Engineer: What surface does the binder cover on this target, S-adenosylmethionine decarboxylase from Bacteroidota?

Analyst: A mostly helical face, where tyrosines and hydrophobic side chains lie among charged ones. Every structure and outcome here is a model's prediction about that interface, with no lab measurement behind it.

Engineer: The target sequence is MSYIPGLHILAEIITEEQYLLEEFSSLKEYLNELVKRYELTEVGQVFHNFQPAGFTGVLCLTESHISIHTWPENHLLTLDIYLSNYQKQNDQKARDIFENLKIFFRAKSFNVQEIKR

The starting design, a 72-residue minibinder, is GEKVEPTEEQKRAFNKAYGYYFLYRLEARGYGADSEQAQEALEELEEAIEEFEEEYGLDVRYDDDDIDVYER

A model of the two together, with the target as the first chain:
């Protein structure tokens, strides 16, 4: 069985809605819904709120991971979406999840790189 | 019309409407349905629905529990 590279999306998002960057509860709920919709299998998650504001979070999946880190004072978040391509169909799933995260954060602008690995 | 199982292309196009639908529900619950946040999400949802319906000739219907695609 040969290894098939997965899609790794690396992105930075700018949002004017700073409240979305300050604590993780809303994002966690949104990610849980995305996991259901895209039929992903979660094996664990860790989220942490910083003081006075900002958060980091990682969703560990059997397919790999989704991670988000926020910088509220810069109106910025960074994210990774990496999905294994054991079945190859996960590339579009990763892109769809990225589109939904842009919606959640009300993205004003973004940078994105896609890497197959 | 009857509920439709979307094609793969239609699922990708539907992603925008789905994203705003869930955002609307989350913000309506958290900030109130008449909040600025929830109303902005609702406006984006309705625009995304209109775009999808126009492109594919299908209907999108939603309620408190789900959003789905139907034949006209």
């Amino acid at each position: 069985m040969s290894y098939i590279p997965g899609l790794h999306i690396l992105a930075e998002i700018i949002t004017e809605e700073q409240y979305l960057l300050e604590e993780f509860s809303s994002l966690k709920e949104y990610l849980n819904e995305l996991v259901k919709r895209y039929e992903l299998t979660e094996v664990g998650q860790v989220f942490h709120n910083f003081q006075p504001a900002g958060f980091t979070g990682v969703l560990c999946l059997t397919e790999s991971h989704i991670s988000i880190h926020t910088w509220p004072e810069n109106h910025l978040l960074t994210l990774d979406i990496y999905l294994s391509n054991y079945q190859k169909q996960n590339d579009q799933k990763a892109r769809d999840i990225f589109e939904n995260l842009k919606i959640f954060f009300r993205a004003k602008s973004f940078n994105v790189q896609e890497i197959k690995r | 019309g009857e509920k439709v199982e979307p094609t793969e292309e239609q699922k990708r196009a539907f992603n925008k409407a789905y994203g705003y639908y869930f955002l609307y529900r989350l913000e309506a619950r958290g900030y109130g349905a008449d909040s600025e946040q929830a109303q902005e999400a609702l406006e984006e949802l309705e625009e995304a629905i209109e775009e999808f319906e126009e492109e594919y000739g299908l209907d999108v219907r939603y309620d408190d529990d789900d959003i789905d695609v139907y034949e006209r």

Each trial is compared with the baseline, the best design so far. What does Y18A+G19W do?

Analyst: It is predicted to be harmful. Both positions are in the binder's first helix, which supplies most of the interface. Y18 hydrogen-bonds to target E33 and lies against target R37, while G19's backbone bonds to target Y30. The variant cannot be placed reliably, so its contacts are unknown. Tryptophan may be too bulky where glycine sat, but the mutations are not separated.

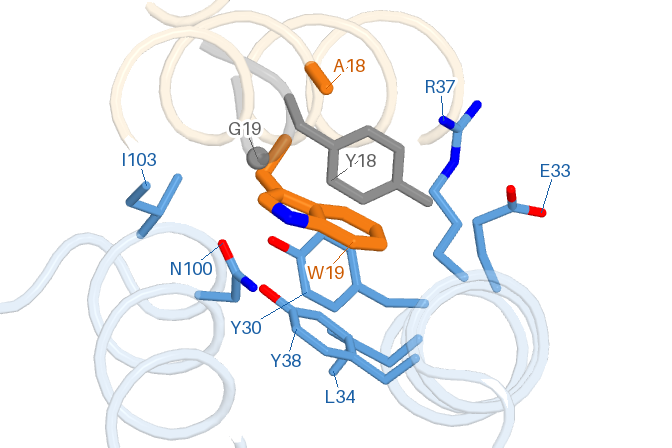
Y18A+G19W near target Y30, E33 and R37, with old side chains gray, new ones orange and target residues blue. Here and below, any dashes link polar atoms that lie close in one sampled model; the discussion ignores those that don't recur across predictions.

Engineer: And Y18V?

Analyst: The predicted effect is strongly positive, making this the baseline. Valine gives up the bond to target E33 but still meets R37. Binder F22 trades target E29 for L34 and R37, and binder N15 gains a backbone bond to target N100. The smaller side chain probably lets the helix settle more closely.

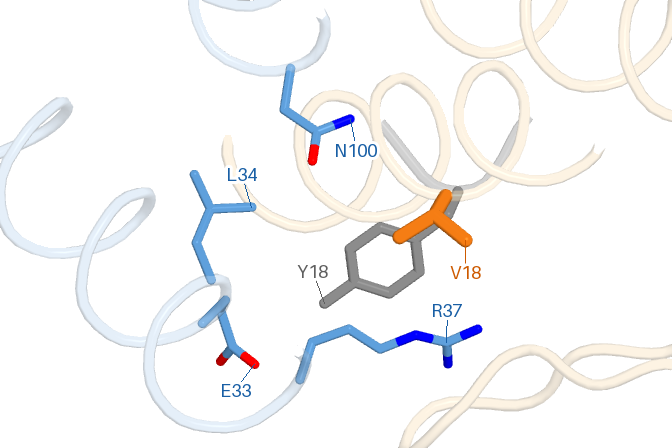
Y18V with target E33, L34, R37 and N100.

Engineer: What about E27V+D68E?

Analyst: The pair is predicted to weaken binding greatly. In the first helix, E27 loses its salt bridge to target R106, and valine finds no lasting partner. On the binder's second strand, E68 forms a salt bridge with target R37, which D68 only grazed. Binder N15 also loses hydrogen bonds to target D96 and N100. The blame cannot be assigned to either mutation.

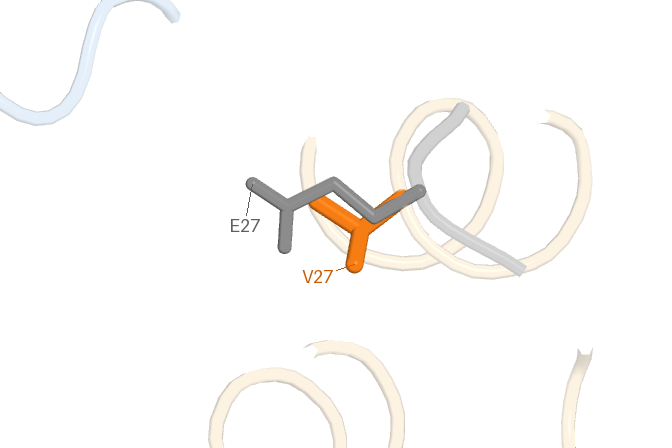
E27V, with the old binder laid onto the new pose and no target residue near enough to draw.

Engineer: Does reversing a charge with K16E matter?

Analyst: It is predicted to be harmless, with no gain either, so the baseline stays. Lysine and glutamate both just brush target I103 from the first helix. Beside that uncharged neighbor, the sign of the charge seems unimportant.

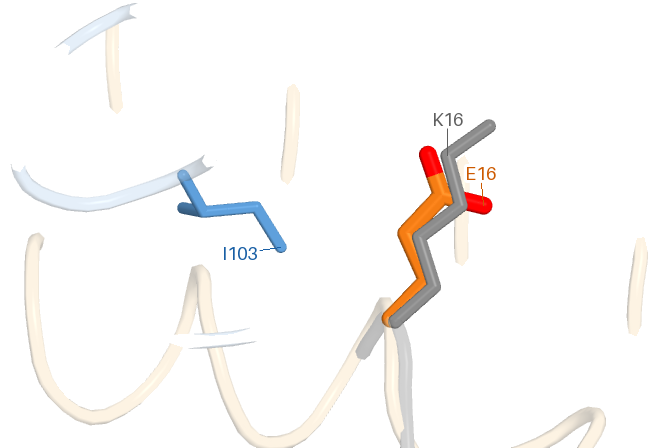
K16E beside target I103.

Engineer: How does R12S+K16M fare?

Analyst: By the model, it is about as likely to bind as the baseline, and is not kept. Early in the first helix, R12 rests against target Q92, whereas serine hydrogen-bonds to Q92 and D96. Methionine makes fuller contact with target I103. However, binder N15 loses its side-chain bond to target N100 and binder L23 leaves target F104, so gains and losses may cancel.

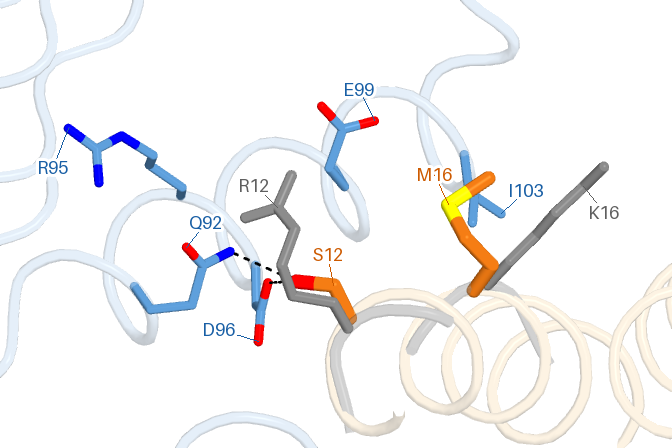
R12S+K16M with target Q92, D96 and I103.

Engineer: What happens with P6L+E27Y?

Analyst: This is predicted to strengthen binding, and both mutations join the baseline. Position 6, in a binder loop, stays clear of the target either way. Y27 exchanges the salt bridge with target R106 for light contact with target Y19, L20 and R106. That bridge is evidently dispensable, and a ring may suit this partly hydrophobic edge, but such faint contacts do not explain the gain or show which mutation supplies it.

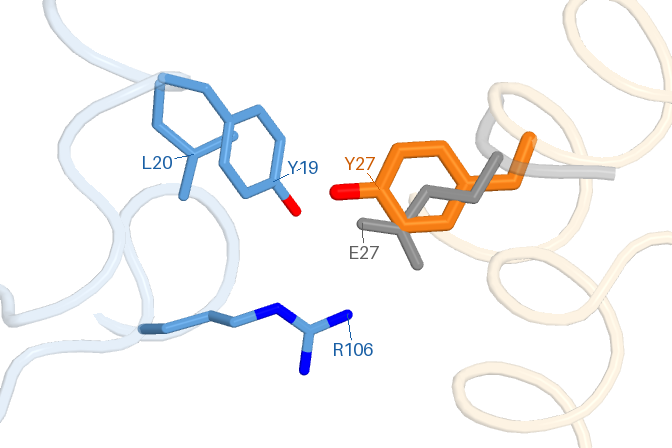
E27Y with target Y19, L20 and R106.

Engineer: And N15F+L26F?

Analyst: The model finds it much less likely to bind, and offers no trustworthy placement. In the baseline's first helix, N15 hydrogen-bonds to target Y38, N100 and the backbone of D96, while L26 nestles against target S26, E29 and F104. Phenylalanine cannot make asparagine's side-chain bonds, and either ring could crowd its site.

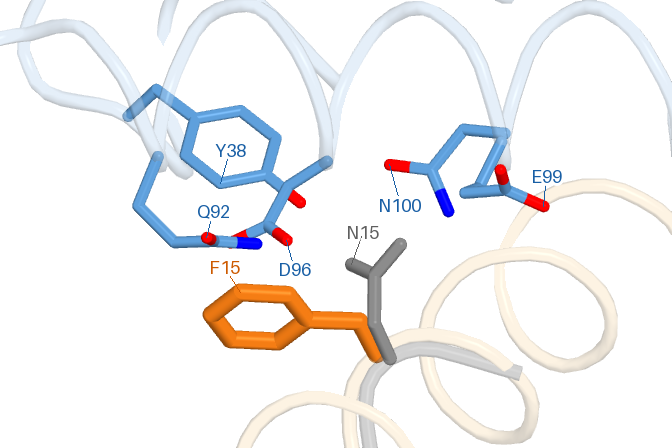
N15F, with the variant laid onto the earlier design's pose, near target Y38, D96 and N100.

Engineer: What comes of L26I+I67L?

Analyst: A large negative effect is predicted. Isoleucine at 26 keeps target S26 and E29 but swaps F104 for Y30. On the second strand, I67's backbone hydrogen-bonds to target R37, and with leucine that contact disappears. Both swaps preserve size and hydrophobicity, so side-chain shape seems to matter at one site or both.

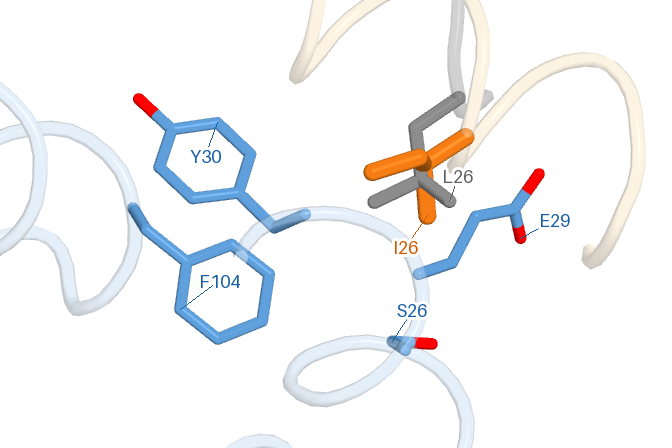
L26I with target S26, E29, Y30 and F104.

Engineer: What about N15R?

Analyst: It is predicted to be very harmful. Arginine forms salt bridges with target D96 and E99 and retains the backbone bond to N100, but asparagine's side-chain bonds to target Y38, N100 and the D96 backbone vanish. I infer that a compact polar group fits here better than a long charged one, even with opposite charges within reach.

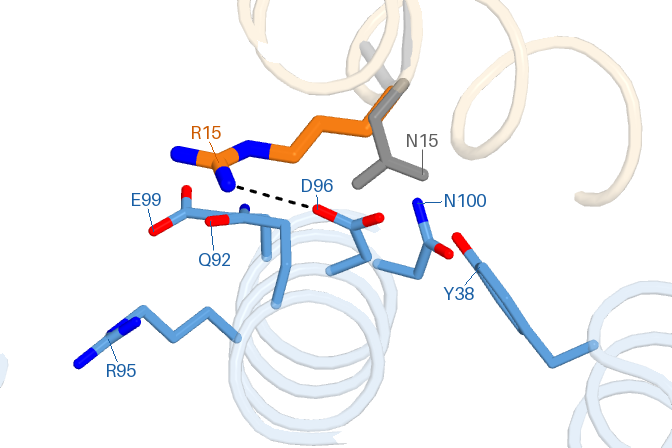
N15R among target Y38, D96, E99 and N100.

Engineer: How does F14R+R29Y compare?

Analyst: It is less likely to bind, by the model. Both sit in the first helix. F14 skims target R37, and arginine there brings positive charges together. Binder R29 has a salt bridge with target E33, which tyrosine replaces with nothing stable. Either the repulsion or the lost pairing could be responsible.

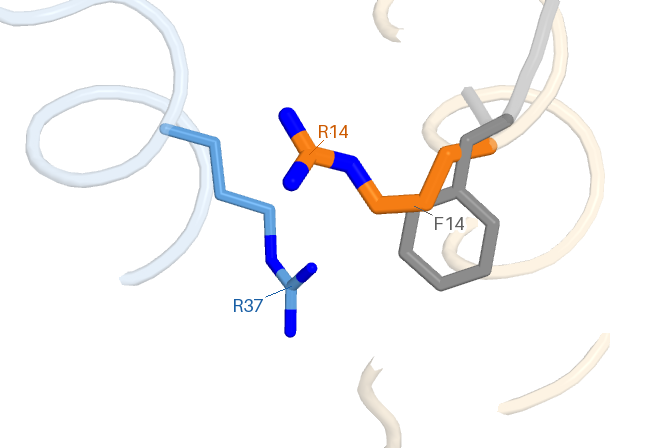
F14R near target R37, with the old binder laid onto the new pose.

Engineer: And L26I by itself?

Analyst: It is predicted to weaken binding, though less than it did with I67L. Again the side chain leaves target F104 for Y30. Leucine branches farther from the backbone, which may give it better reach toward F104. The comparison also suggests that I67L added a cost of its own.

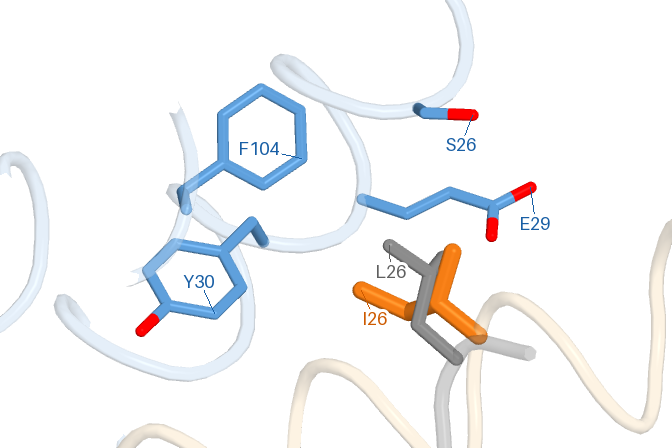
L26I alone, with target S26, E29, Y30 and F104.

Engineer: What does V18P+R29Q do?

Analyst: The predicted effect is strongly negative. Proline still touches target R37, but glutamine at 29 loses the salt bridge to target E33. The binder repositions, and its N15 loses contacts with target D96 and N100. Proline lacks the backbone hydrogen a helix needs, so distortion is plausible, though its share is not isolated.

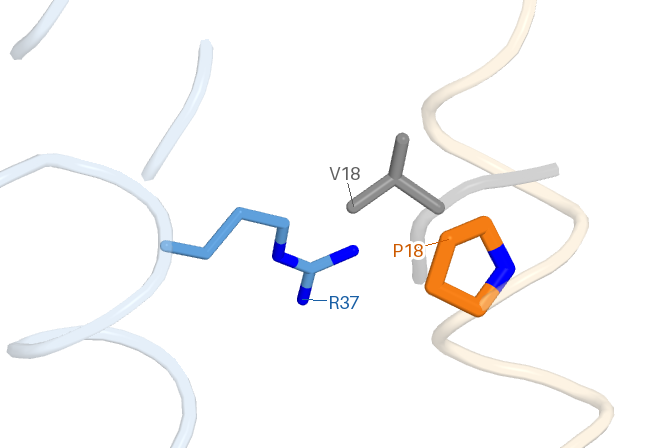
V18P beside target R37.

Engineer: And R12Q+L23M?

Analyst: Binding is predicted to weaken sharply, and the model cannot settle on an arrangement. In the baseline, R12 leans on target Q92 and L23, farther along the same helix, on target F104. Flexible methionine might fill that hydrophobic site less well, but there are no dependable new contacts to check.

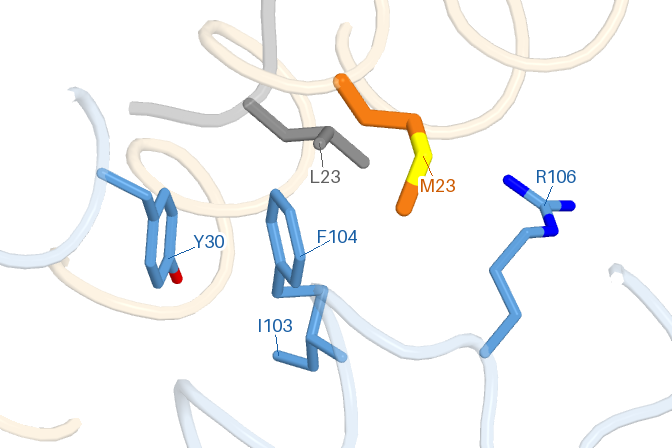
L23M near target Y30, I103, F104 and R106.

Engineer: What about L23F+D66H?

Analyst: That combination is predicted to be harmful. The ring at 23 meets target E17, L20 and R106 instead of F104, and histidine on the second strand loses D66's salt bridge to target R37. The binder moves, gaining salt bridges from its K11 and R12 to target E39 and D96, which apparently do not compensate.

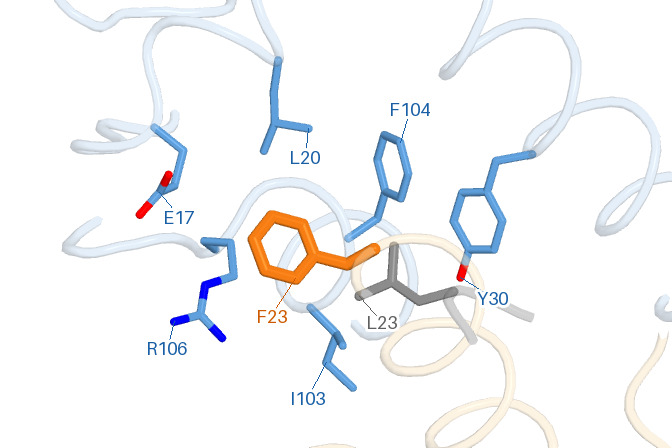
L23F with target E17, L20, F104 and R106.

Engineer: How does N15E+Y27F turn out?

Analyst: The model rates it less likely to bind. Glutamate keeps a hydrogen bond to target Y38 and pairs with R37, but loses the bonds to N100 and the D96 backbone. F27 settles against target L20, while binder I67 loses its backbone bond to target R37. This fits a preference for asparagine at 15, although removing the hydroxyl at 27 may contribute.

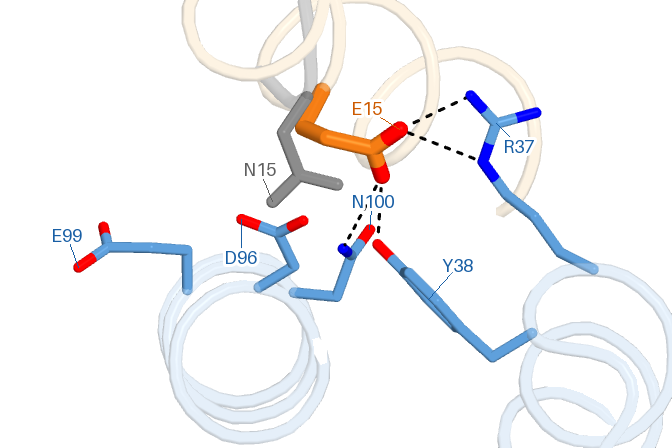
N15E with target R37, Y38, D96 and N100.

Engineer: And K16E+G19S?

Analyst: It is predicted to be helpful, and both mutations enter the baseline. Glycine offered target Y30 only a backbone bond; serine hydrogen-bonds to Y30 and fits against both Y30 and I103. E16 also lies more fully against target I103. The binder shifts, its R12 leaving target Q92 for a salt bridge with D96, while its N15 lets go of D96. Since K16E was neutral on an earlier baseline, serine is the likelier cause, though it is not tested alone.

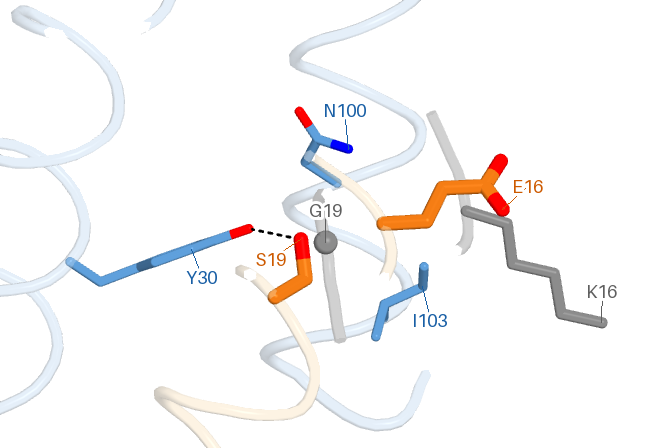
K16E+G19S with target Y30, N100 and I103.

Engineer: Does E16Q change anything?

Analyst: The predicted effect is neutral, so E16 stays. Glutamine lies against target I103 just as glutamate does, again suggesting that charge matters little here.

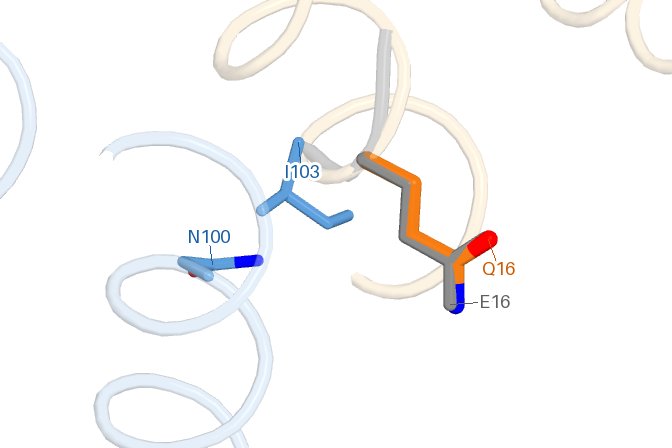
E16Q near target N100 and I103.

Engineer: What about S19T+F22M?

Analyst: It is predicted to be harmless but no improvement, and is not adopted. Threonine preserves serine's contacts, and its extra methyl group may be what reaches target F104. One helical turn along, methionine keeps F22's contacts with target E29, Y30 and E33 but loses F104. Binder N15 also loses its bond to target Y38. These changes may offset each other.

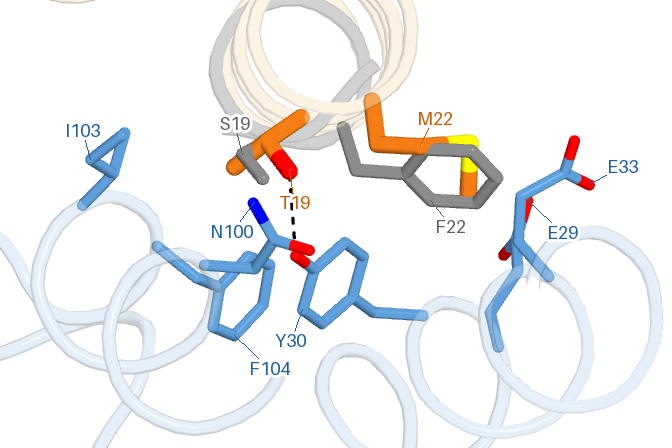
S19T+F22M with target E29, Y30, E33, I103 and F104.

Engineer: Which design is best overall?

Analyst: The one carrying P6L+K16E+Y18V+G19S+E27Y. By the model it is far more likely to bind than the start, and its interface is predicted with confidence. Its sequence is GEKVELTEEQKRAFNEAVSYYFLYRLYARGYGADSEQAQEALEELEEAIEEFEEEYGLDVRYDDDDIDVYER

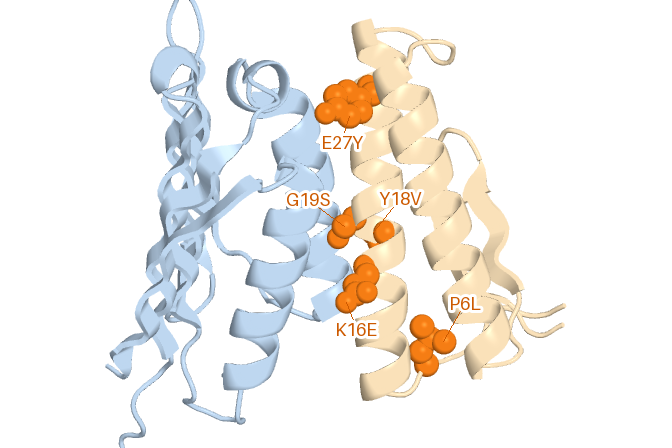
The final complex, with the target pale blue, the binder pale orange and side chains that differ from the start as orange spheres.

Engineer: So what does this target want from a binder?

Analyst: The predictions favor a helix with closely fitted side chains. At binder position 18 they prefer valine to tyrosine beside target R37. At 19 they favor a small hydroxyl-bearing residue against target Y30 and I103, and at 15, asparagine near target Y38. Binder Y20, F22, L23 and L26 cover the hydrophobic patch formed by target L20, Y30, I103 and F104, with leucine preferred to isoleucine at 26. Binder Y27 reaches target E17 and L20.

Around the edge, binder K11 pairs with target E39, R12 with D96, R25 and R29 with E29, and E44 with R106, while binder I67 holds target R37 through its backbone. Position 16 tolerates varied side chains.

The predictions argue against arginine at 15. Less firmly, because these came in pairs, they disfavor other replacements at 15 or 23, a large ring at 19 or 26, proline within the helix, a positive charge beside target R37, and removing binder R29. A new salt bridge is no guarantee of better predicted binding when it disturbs the fit.